Q: What is the starting design, and how does it sit?

A: It is a nanobody against a DUF2283 domain-containing protein. All structures and binding effects here are computed, not measured. Numbering runs sequentially along each chain, not by an antibody scheme.

Target: MHTYRRVRLTPSKEVIVVEENEPINPPDLEMWAVYNPKGERVGLYLSDEEAAAECLDRTKKAKKFQNGVKATKAKKKK

Starting nanobody: QVQLQESGGGLEQAGDSLRLSCAASGLTFIVLATGWFRQAPGKEREFVAYIYSNGGRTYYTNSVKGRFTISRDNAKNTVYLQMNSLKPEDTAVYYCARYDLDTSSGQNEFEVYWGQGTQVTVSS

Predicted starting complex, target first:
């Protein structure tokens, strides 16, 4: 399952996960990051809504790909 | 490669106005935000203003609110800082900075680009 987290971007190119209610002050930039099930960051978005939608879309696509791989392996065994 | 070039700095009197420009050139993926920082002699670089690419929302440090206005002209790929009611305390080298999203690898990574700086001097 993909997840999304609130992050702050620093002028030093850091991406730091922050708590939901933690204040983010200049010069840091508030964004939302999407993470795959391995915990790797796969996207950055300016709004909570964009990140949430992308998170759901990627989780949905990952399930379809996994089902396709299972179908392919079943054909090879036959 | 993105390059940022500041211009418009100079010597002004207190109470005067000045407009800085930050022009970008080179390859661009996705621009997240553009902003201005300044560094006075013997001090650390400090945030002045940001403008977001999405929706154009702006943020200012407290000492410049109501005096400085950041704006963007997308057709010219340029961000401006209008500085009104200048004070001697505004004397600094002004740098523009831009946060970009690099999508070239199939993973979204952010980049920060800096300009060379432009001197603003405000005498009393």
């Amino acid at each position: 399952m993909h997840t999304y987290r609130r992050v702050r971007l620093t002028p030093s190119k850091e991406v730091i996960v922050v708590e939901e209610n933690e204040p983010i002050n200049p010069p840091d930039l508030e964004m939302w990051a999407v993470y795959n099930p391995k915990g790797e960051r796969v996207g950055l978005y300016l709004s909570d809504e964009e990140a949430a939608a992308e998170c759901l879309d990627r989780t949905k696509k990952a399930k379809k790909f996994q089902n396709g791989v299972k179908a392919t392996k079943a054909k090879k065994k036959k | 490669q993105v390059q940022l070039q500041e211009s418009g700095g100079g010597l002004e009197q207190a109470g005067d106005s000045l407009r800085l420009s930050c022009a970008a050139s080179g390859l661009t993926f996705i621009v997240l935000a553009t902003g201005w920082f300044r560094q006075a002699p013997g001090k650390e670089r400090e945030f002045v203003a940001y403008i977001y690419s999405n929706g154009g929302r702006t943020y200012y440090t407290n000492s410049v609110k109501g005096r400085f206005t950041i704006s963007r002209d997308n057709a010219k790929n340029t961000v401006y800082l209008q500085m009104n009611s200048l004070k001697p305390e505004d004397t600094a080298v002004y740098y523009c900075a831009r946060y970009d999203l690099d999508t070239s690898s199939g993973q979204n990574e952010f980049e920060v680009y800096w300009g060379q700086g432009t001197q603003v001097t405000v005498s009393s």

The binder's F37, F47 and Y50 lie against the target's P26–P27 loop. In CDR3, Y99 touches target L9, P11 and L29, F110 rests among strand residues including L9 and V15, and E111 pairs with target K13.

Q: In the first round, is N108S/E109D predicted to hold the target as well as before?

A: Yes, and even better, so it becomes the current lead. In CDR3, S108 contacts target V42 and makes a backbone hydrogen bond with R41, where asparagine only grazed the strand. D109 forms a salt bridge with target R41 that glutamate lacked, and binder Q107 gains hydrogen bonds to target L44. Shorter side chains may let the loop settle closer.

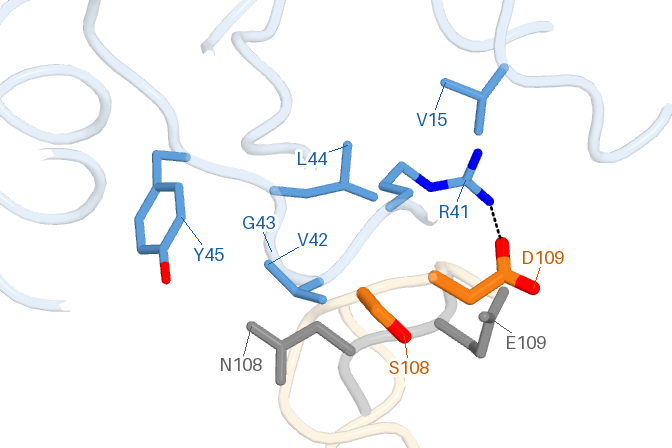
N108S/E109D near target R41, V42 and L44, with old side chains gray, new ones orange and target residues blue. Each close-up shows one of several predicted models, with close polar atoms joined by dashes; a bond that most other predictions lack is treated as absent in the text.

Q: Is S108L/F110S a predicted stronger binder, weaker binder, or no change?

A: Much weaker. L108 keeps serine's contacts, but S110 reaches only target L9, giving up K13, E14, V15 and L44. The salt bridge to target R41 also goes. A small polar residue probably cannot cover this largely hydrophobic patch.

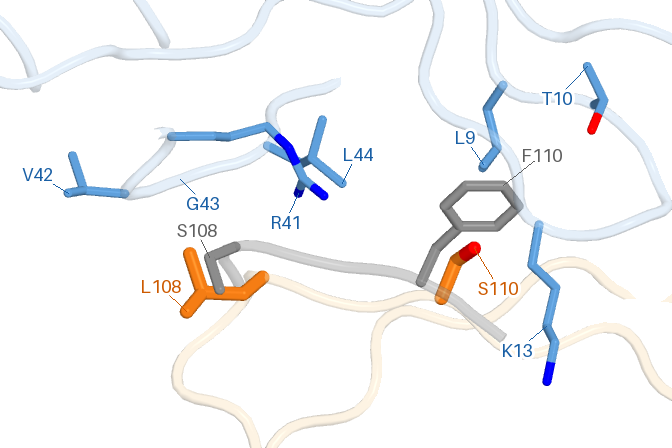
F110S and S108L near target L9, K13 and R41.

Q: What does Y52V/Y99H/S108Q/V112I do to predicted binding?

A: It becomes far weaker, and the binder cannot be placed reliably. Losing Y99's fit against target P11 and L29 could matter, but the four mutations cannot be separated.

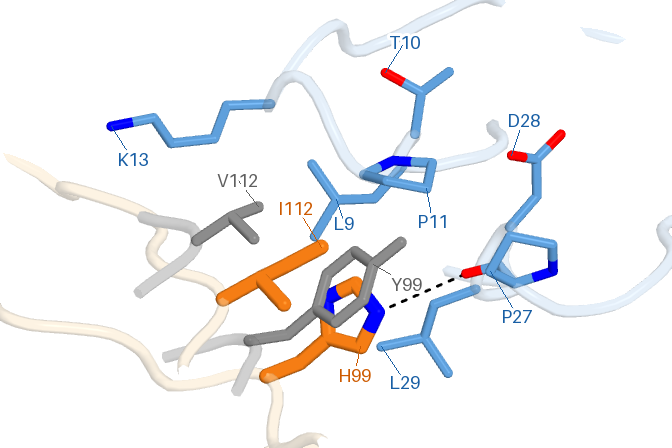
Y99H and V112I near target P11, P27 and L29.

Q: How does predicted affinity change with L32M/Y52R/F110Y/E111Y?

A: It falls. M32 in CDR1 trades target L29 for L44, and R52 in CDR2 leaves L29 for L46 and S47. Y110 adds hydrogen bonds to the target backbone, but uncharged Y111 loses the salt bridge to target K13, and binder Y50 loses its bond to P27. Those losses may outweigh the gains.

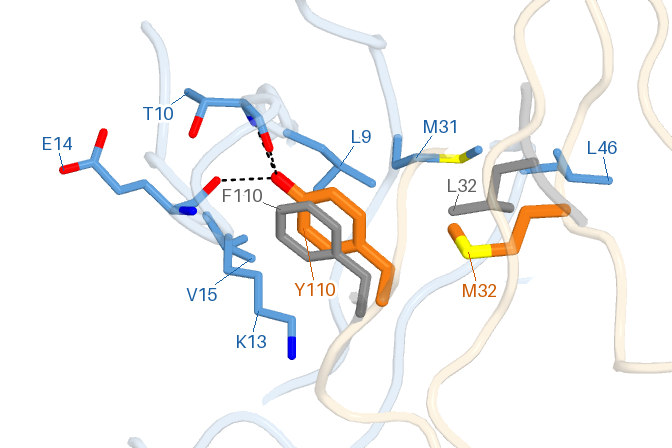
F110Y and L32M near target T10, E14 and M31.

Q: Does the modelled Y99W/S108Y variant hold on as well as the current lead?

A: No, less well. Y108 adds contact with target G43, but W99 retains only target L29, and binder Q107 loses its bonds to L44. Tryptophan is bulkier and lacks the hydroxyl that likely bonded to target P27's backbone.

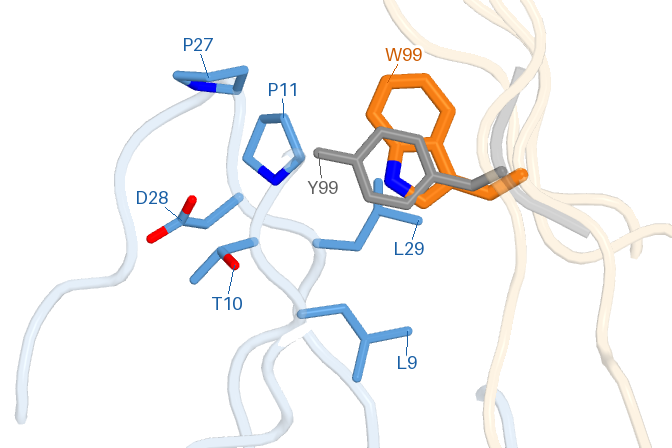
Y99W near target P11, P27 and L29.

Q: Where do predictions put Y52W/Y99N/D109Y/V112L: stronger, weaker or unchanged?

A: Far weaker, with no dependable pose. The mutations remove both the ring at binder position 99 and the charge that paired with target R41, either of which might contribute.

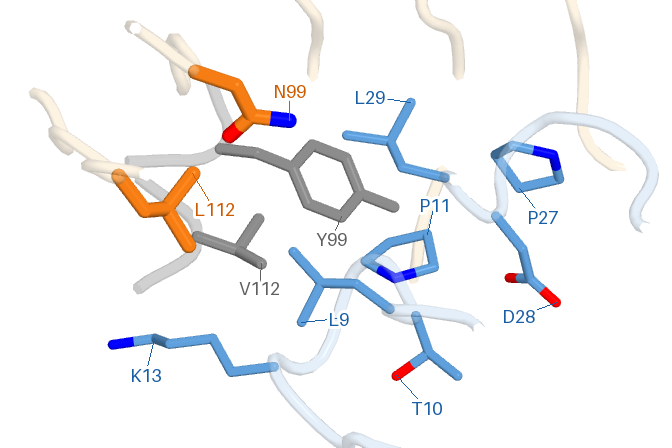
Y99N and V112L near target P11, P27 and L29.

Q: What is the expected consequence of A33I/Y50F/D109T/V112F?

A: Binding becomes much weaker, and the complex is too uncertain to read contacts from. Larger residues may crowd target L29 and P11, which binder A33 and V112 touched, and T109 has no charge for target R41.

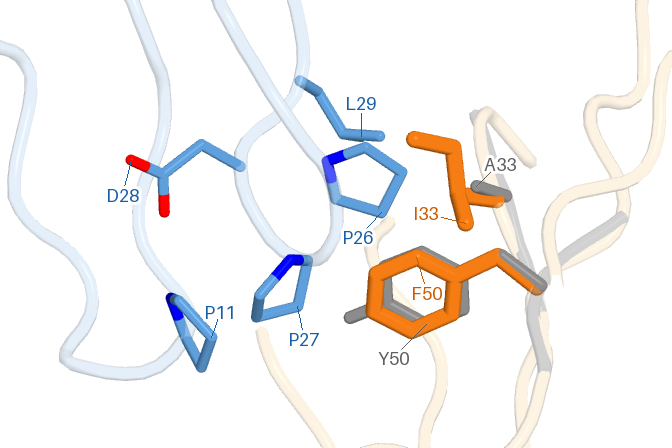
Y50F and A33I, laid onto the earlier design's pose, near target P27 and L29.

Q: What happens to predicted affinity with Y50T/Y59I/F110L/V112T?

A: It drops sharply, again without a trustworthy pose. Aromatic rings disappear from both the target's proline loop and its L9/V15 patch, possibly loosening both areas together.

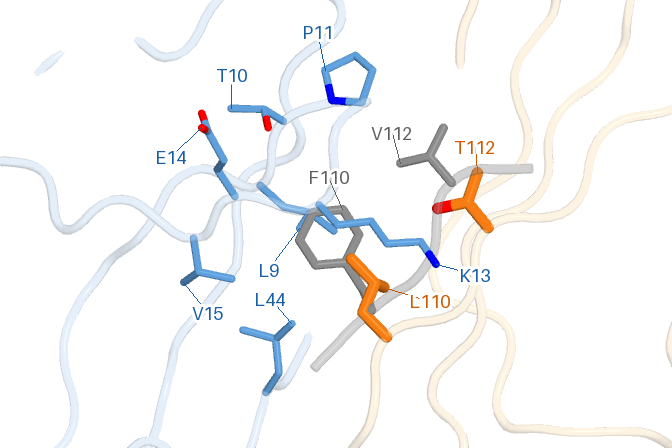
F110L and V112T near target L9, P11 and V15.

Q: Is Y52L/S53L/Y59E expected to keep its grip?

A: Yes, and to improve it, making this the current lead. In CDR2, L52 and L53 only brush target L29 and L46, while E59 touches P26 as tyrosine did. Binder Y50 moves its hydrogen bond from target P27 to D28. These contacts don't clearly explain the gain.

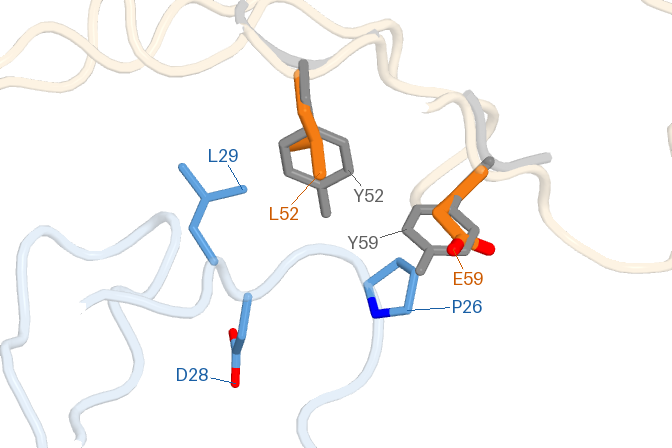
Y52L and Y59E near target P26, D28 and L29.

Q: Which predicted bin fits E59Y/S108G/E111D: stronger, weaker or unchanged?

A: Weaker. The restored Y59 still meets target P26. G108 keeps the backbone bond to target R41 but has no side chain for V42, and D111 loses the salt bridge to K13, perhaps because aspartate is too short.

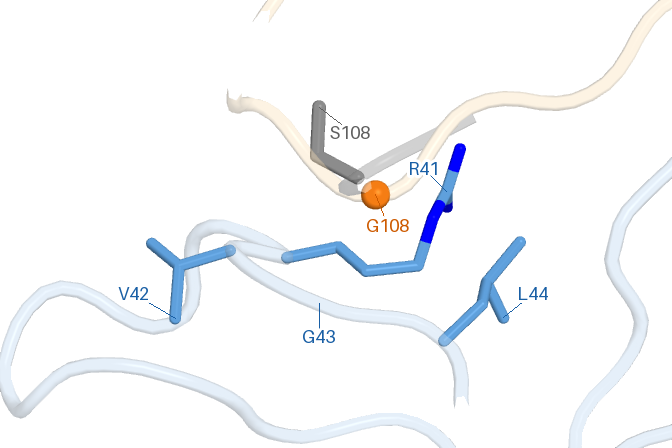
S108G near target R41 and V42.

Q: How does L32W/Y50I affect modelled binding?

A: It becomes far weaker. W32 keeps target M31 and adds L46, while I50 only skims the proline loop and loses the bond to target D28. Tryptophan's bulk or tyrosine's absence might be responsible; this round cannot tell which.

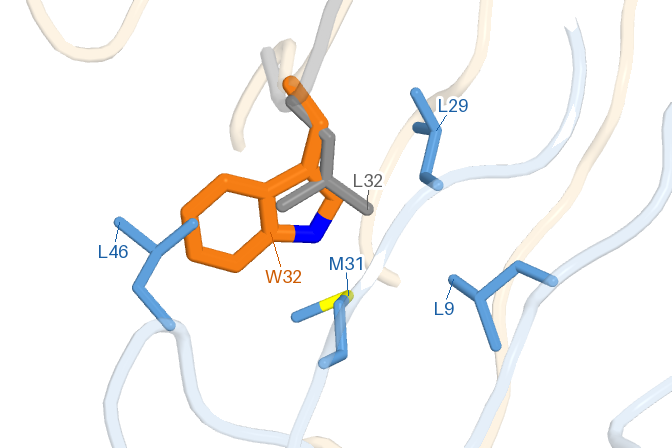
L32W near target L29, M31 and L46.

Q: And the predicted affinity of A33S/N54V/E59W?

A: It falls. V54 gains target L46 and W59 stays on P26, but S33 nearly loses L29, a hydrophobic neighbor that may suit alanine better. Binder F37 and Y50 also lose target P11 and P27, respectively.

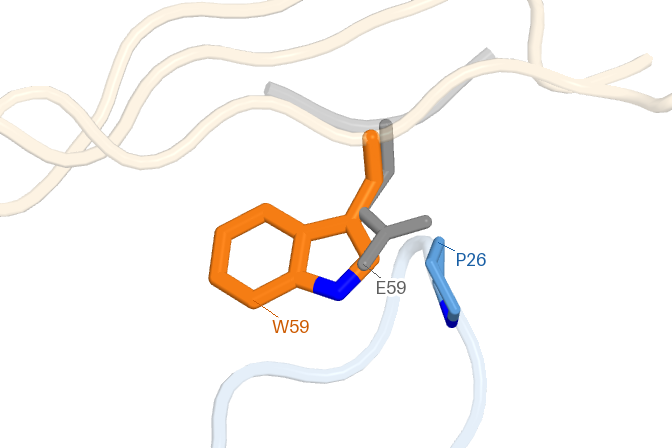
E59W near target P26.

Q: Does Y50V/N54L/Q107Y hold on as well in the prediction?

A: Yes, about as well, so the current lead stays. V50 gives up nearly all of tyrosine's contacts, L54 grazes target L46, and Y107 keeps the main-chain pairing with target L44. Binder Y50 thus seems less essential than its contacts suggest.

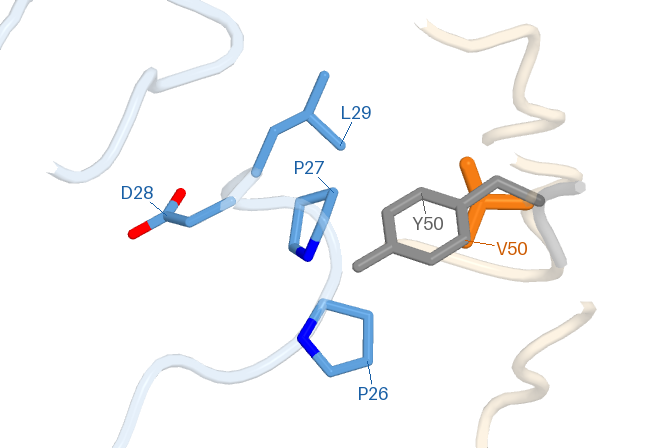
Y50V near target P26, P27 and L29.

Q: Is F29G/Y50I/N54S/Q107R predicted to be stronger, weaker or unchanged?

A: Stronger, and it becomes the current lead. R107 preserves the hydrogen bonds to target L44 and adds Y45, whose ring may suit arginine's long side chain. Binder position 29 has no steady contact before or after, and I50 and S54 touch only lightly. No mutation can be credited alone, but Y50I is evidently tolerable, which casts suspicion on L32W in the earlier pair.

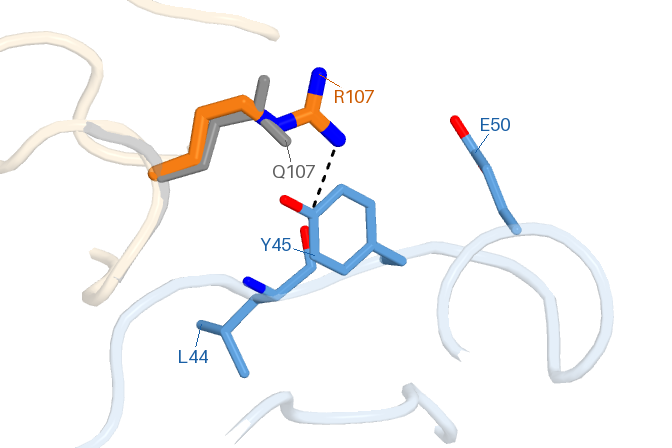
Q107R near target L44, Y45 and E50.

Q: What follows for predicted binding from L101M/D109Q/F110Y?

A: It becomes weaker. M101 still touches target L44, and Y110 keeps phenylalanine's contacts while bonding to target T10's backbone. Neutral Q109 loses the salt bridge to target R41, the likeliest cost.

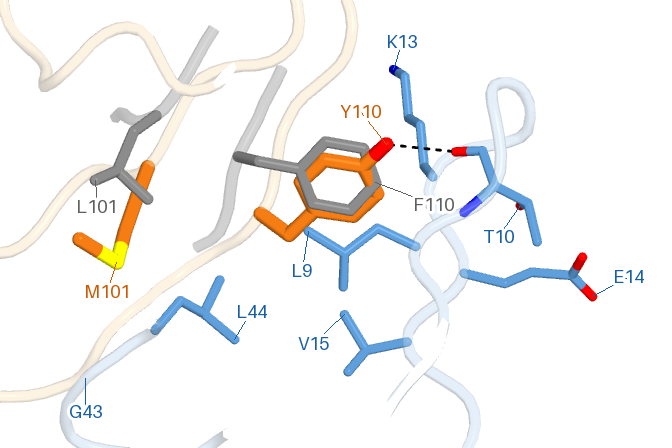
F110Y and L101M near target T10, V15 and L44.

Q: How does computed affinity respond to S54G/F110I?

A: It falls. G54 gives up a faint contact with target L46, and I110 keeps L9 and K13 but loses E14 and V15. Hydrophobicity alone seems insufficient without the ring's reach.

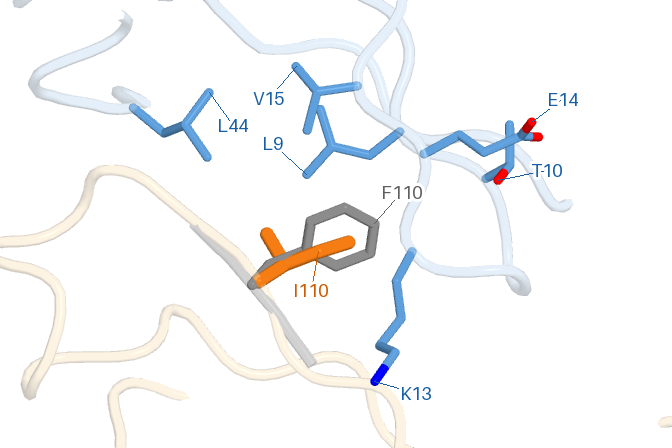
F110I near target L9, K13 and V15.

Q: Is S108E/F110A expected to hold on as well as the current lead?

A: No, less well. A110 touches only target L9. E108 hydrogen-bonds to target Y45 but leaves R41 and V42, and binder R107 loses L44 and Y45. This stretch of CDR3 appears to slip off the strand.

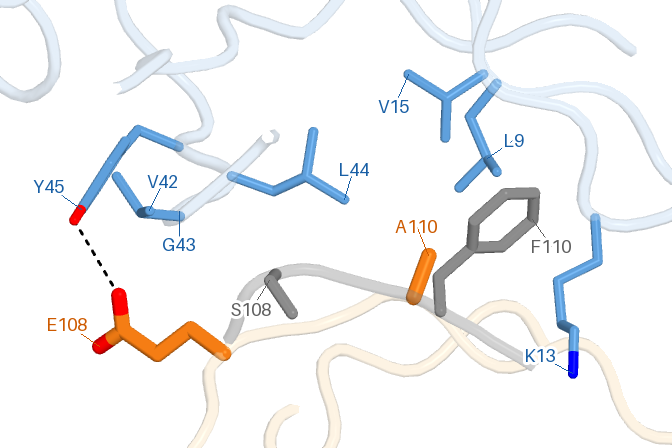
F110A and S108E near target L9, V42 and Y45.

Q: Which design is best overall?

A: The one combining N108S/E109D, Y52L/S53L/Y59E and F29G/Y50I/N54S/Q107R. It is predicted to bind far better than the start, with a confidently modelled interface.

Final nanobody: QVQLQESGGGLEQAGDSLRLSCAASGLTGIVLATGWFRQAPGKEREFVAIILLSGGRTEYTNSVKGRFTISRDNAKNTVYLQMNSLKPEDTAVYYCARYDLDTSSGRSDFEVYWGQGTQVTVSS

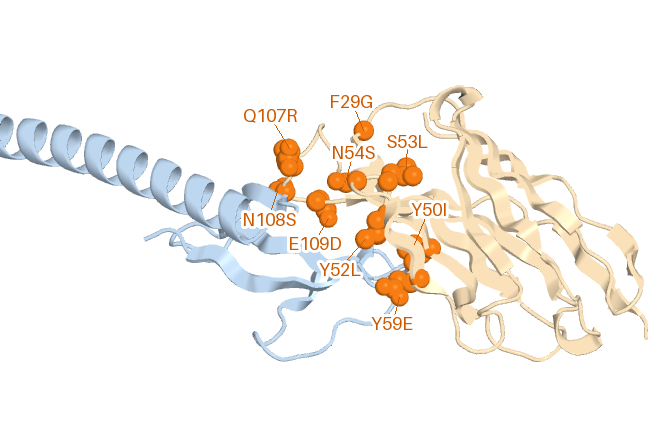
The final complex, with the target pale blue, the binder pale orange and side chains that differ from the start as orange spheres.

Q: What does this target want from a binder?

A: The predictions favor a CDR3 lying along the target's R41–Y45 stretch. Binder R107 bonds to L44's backbone and touches Y45, a small serine at 108 meets V42, and aspartate at 109 pairs with R41. They also favor phenylalanine at 110 over target L9 and V15, glutamate at 111 to reach K13, and tyrosine at 99 against P11, P27 and L29. The binder's framework F37 and F47, never varied, cover the proline loop, while CDR2 appears more tolerant.

The predictions disfavor replacing binder Y99 or F110, removing the charge at 109, shortening or neutralizing E111, and altering L32 or A33 beside target L29 and M31. Because mutations always came in groups, these preferences are inferences.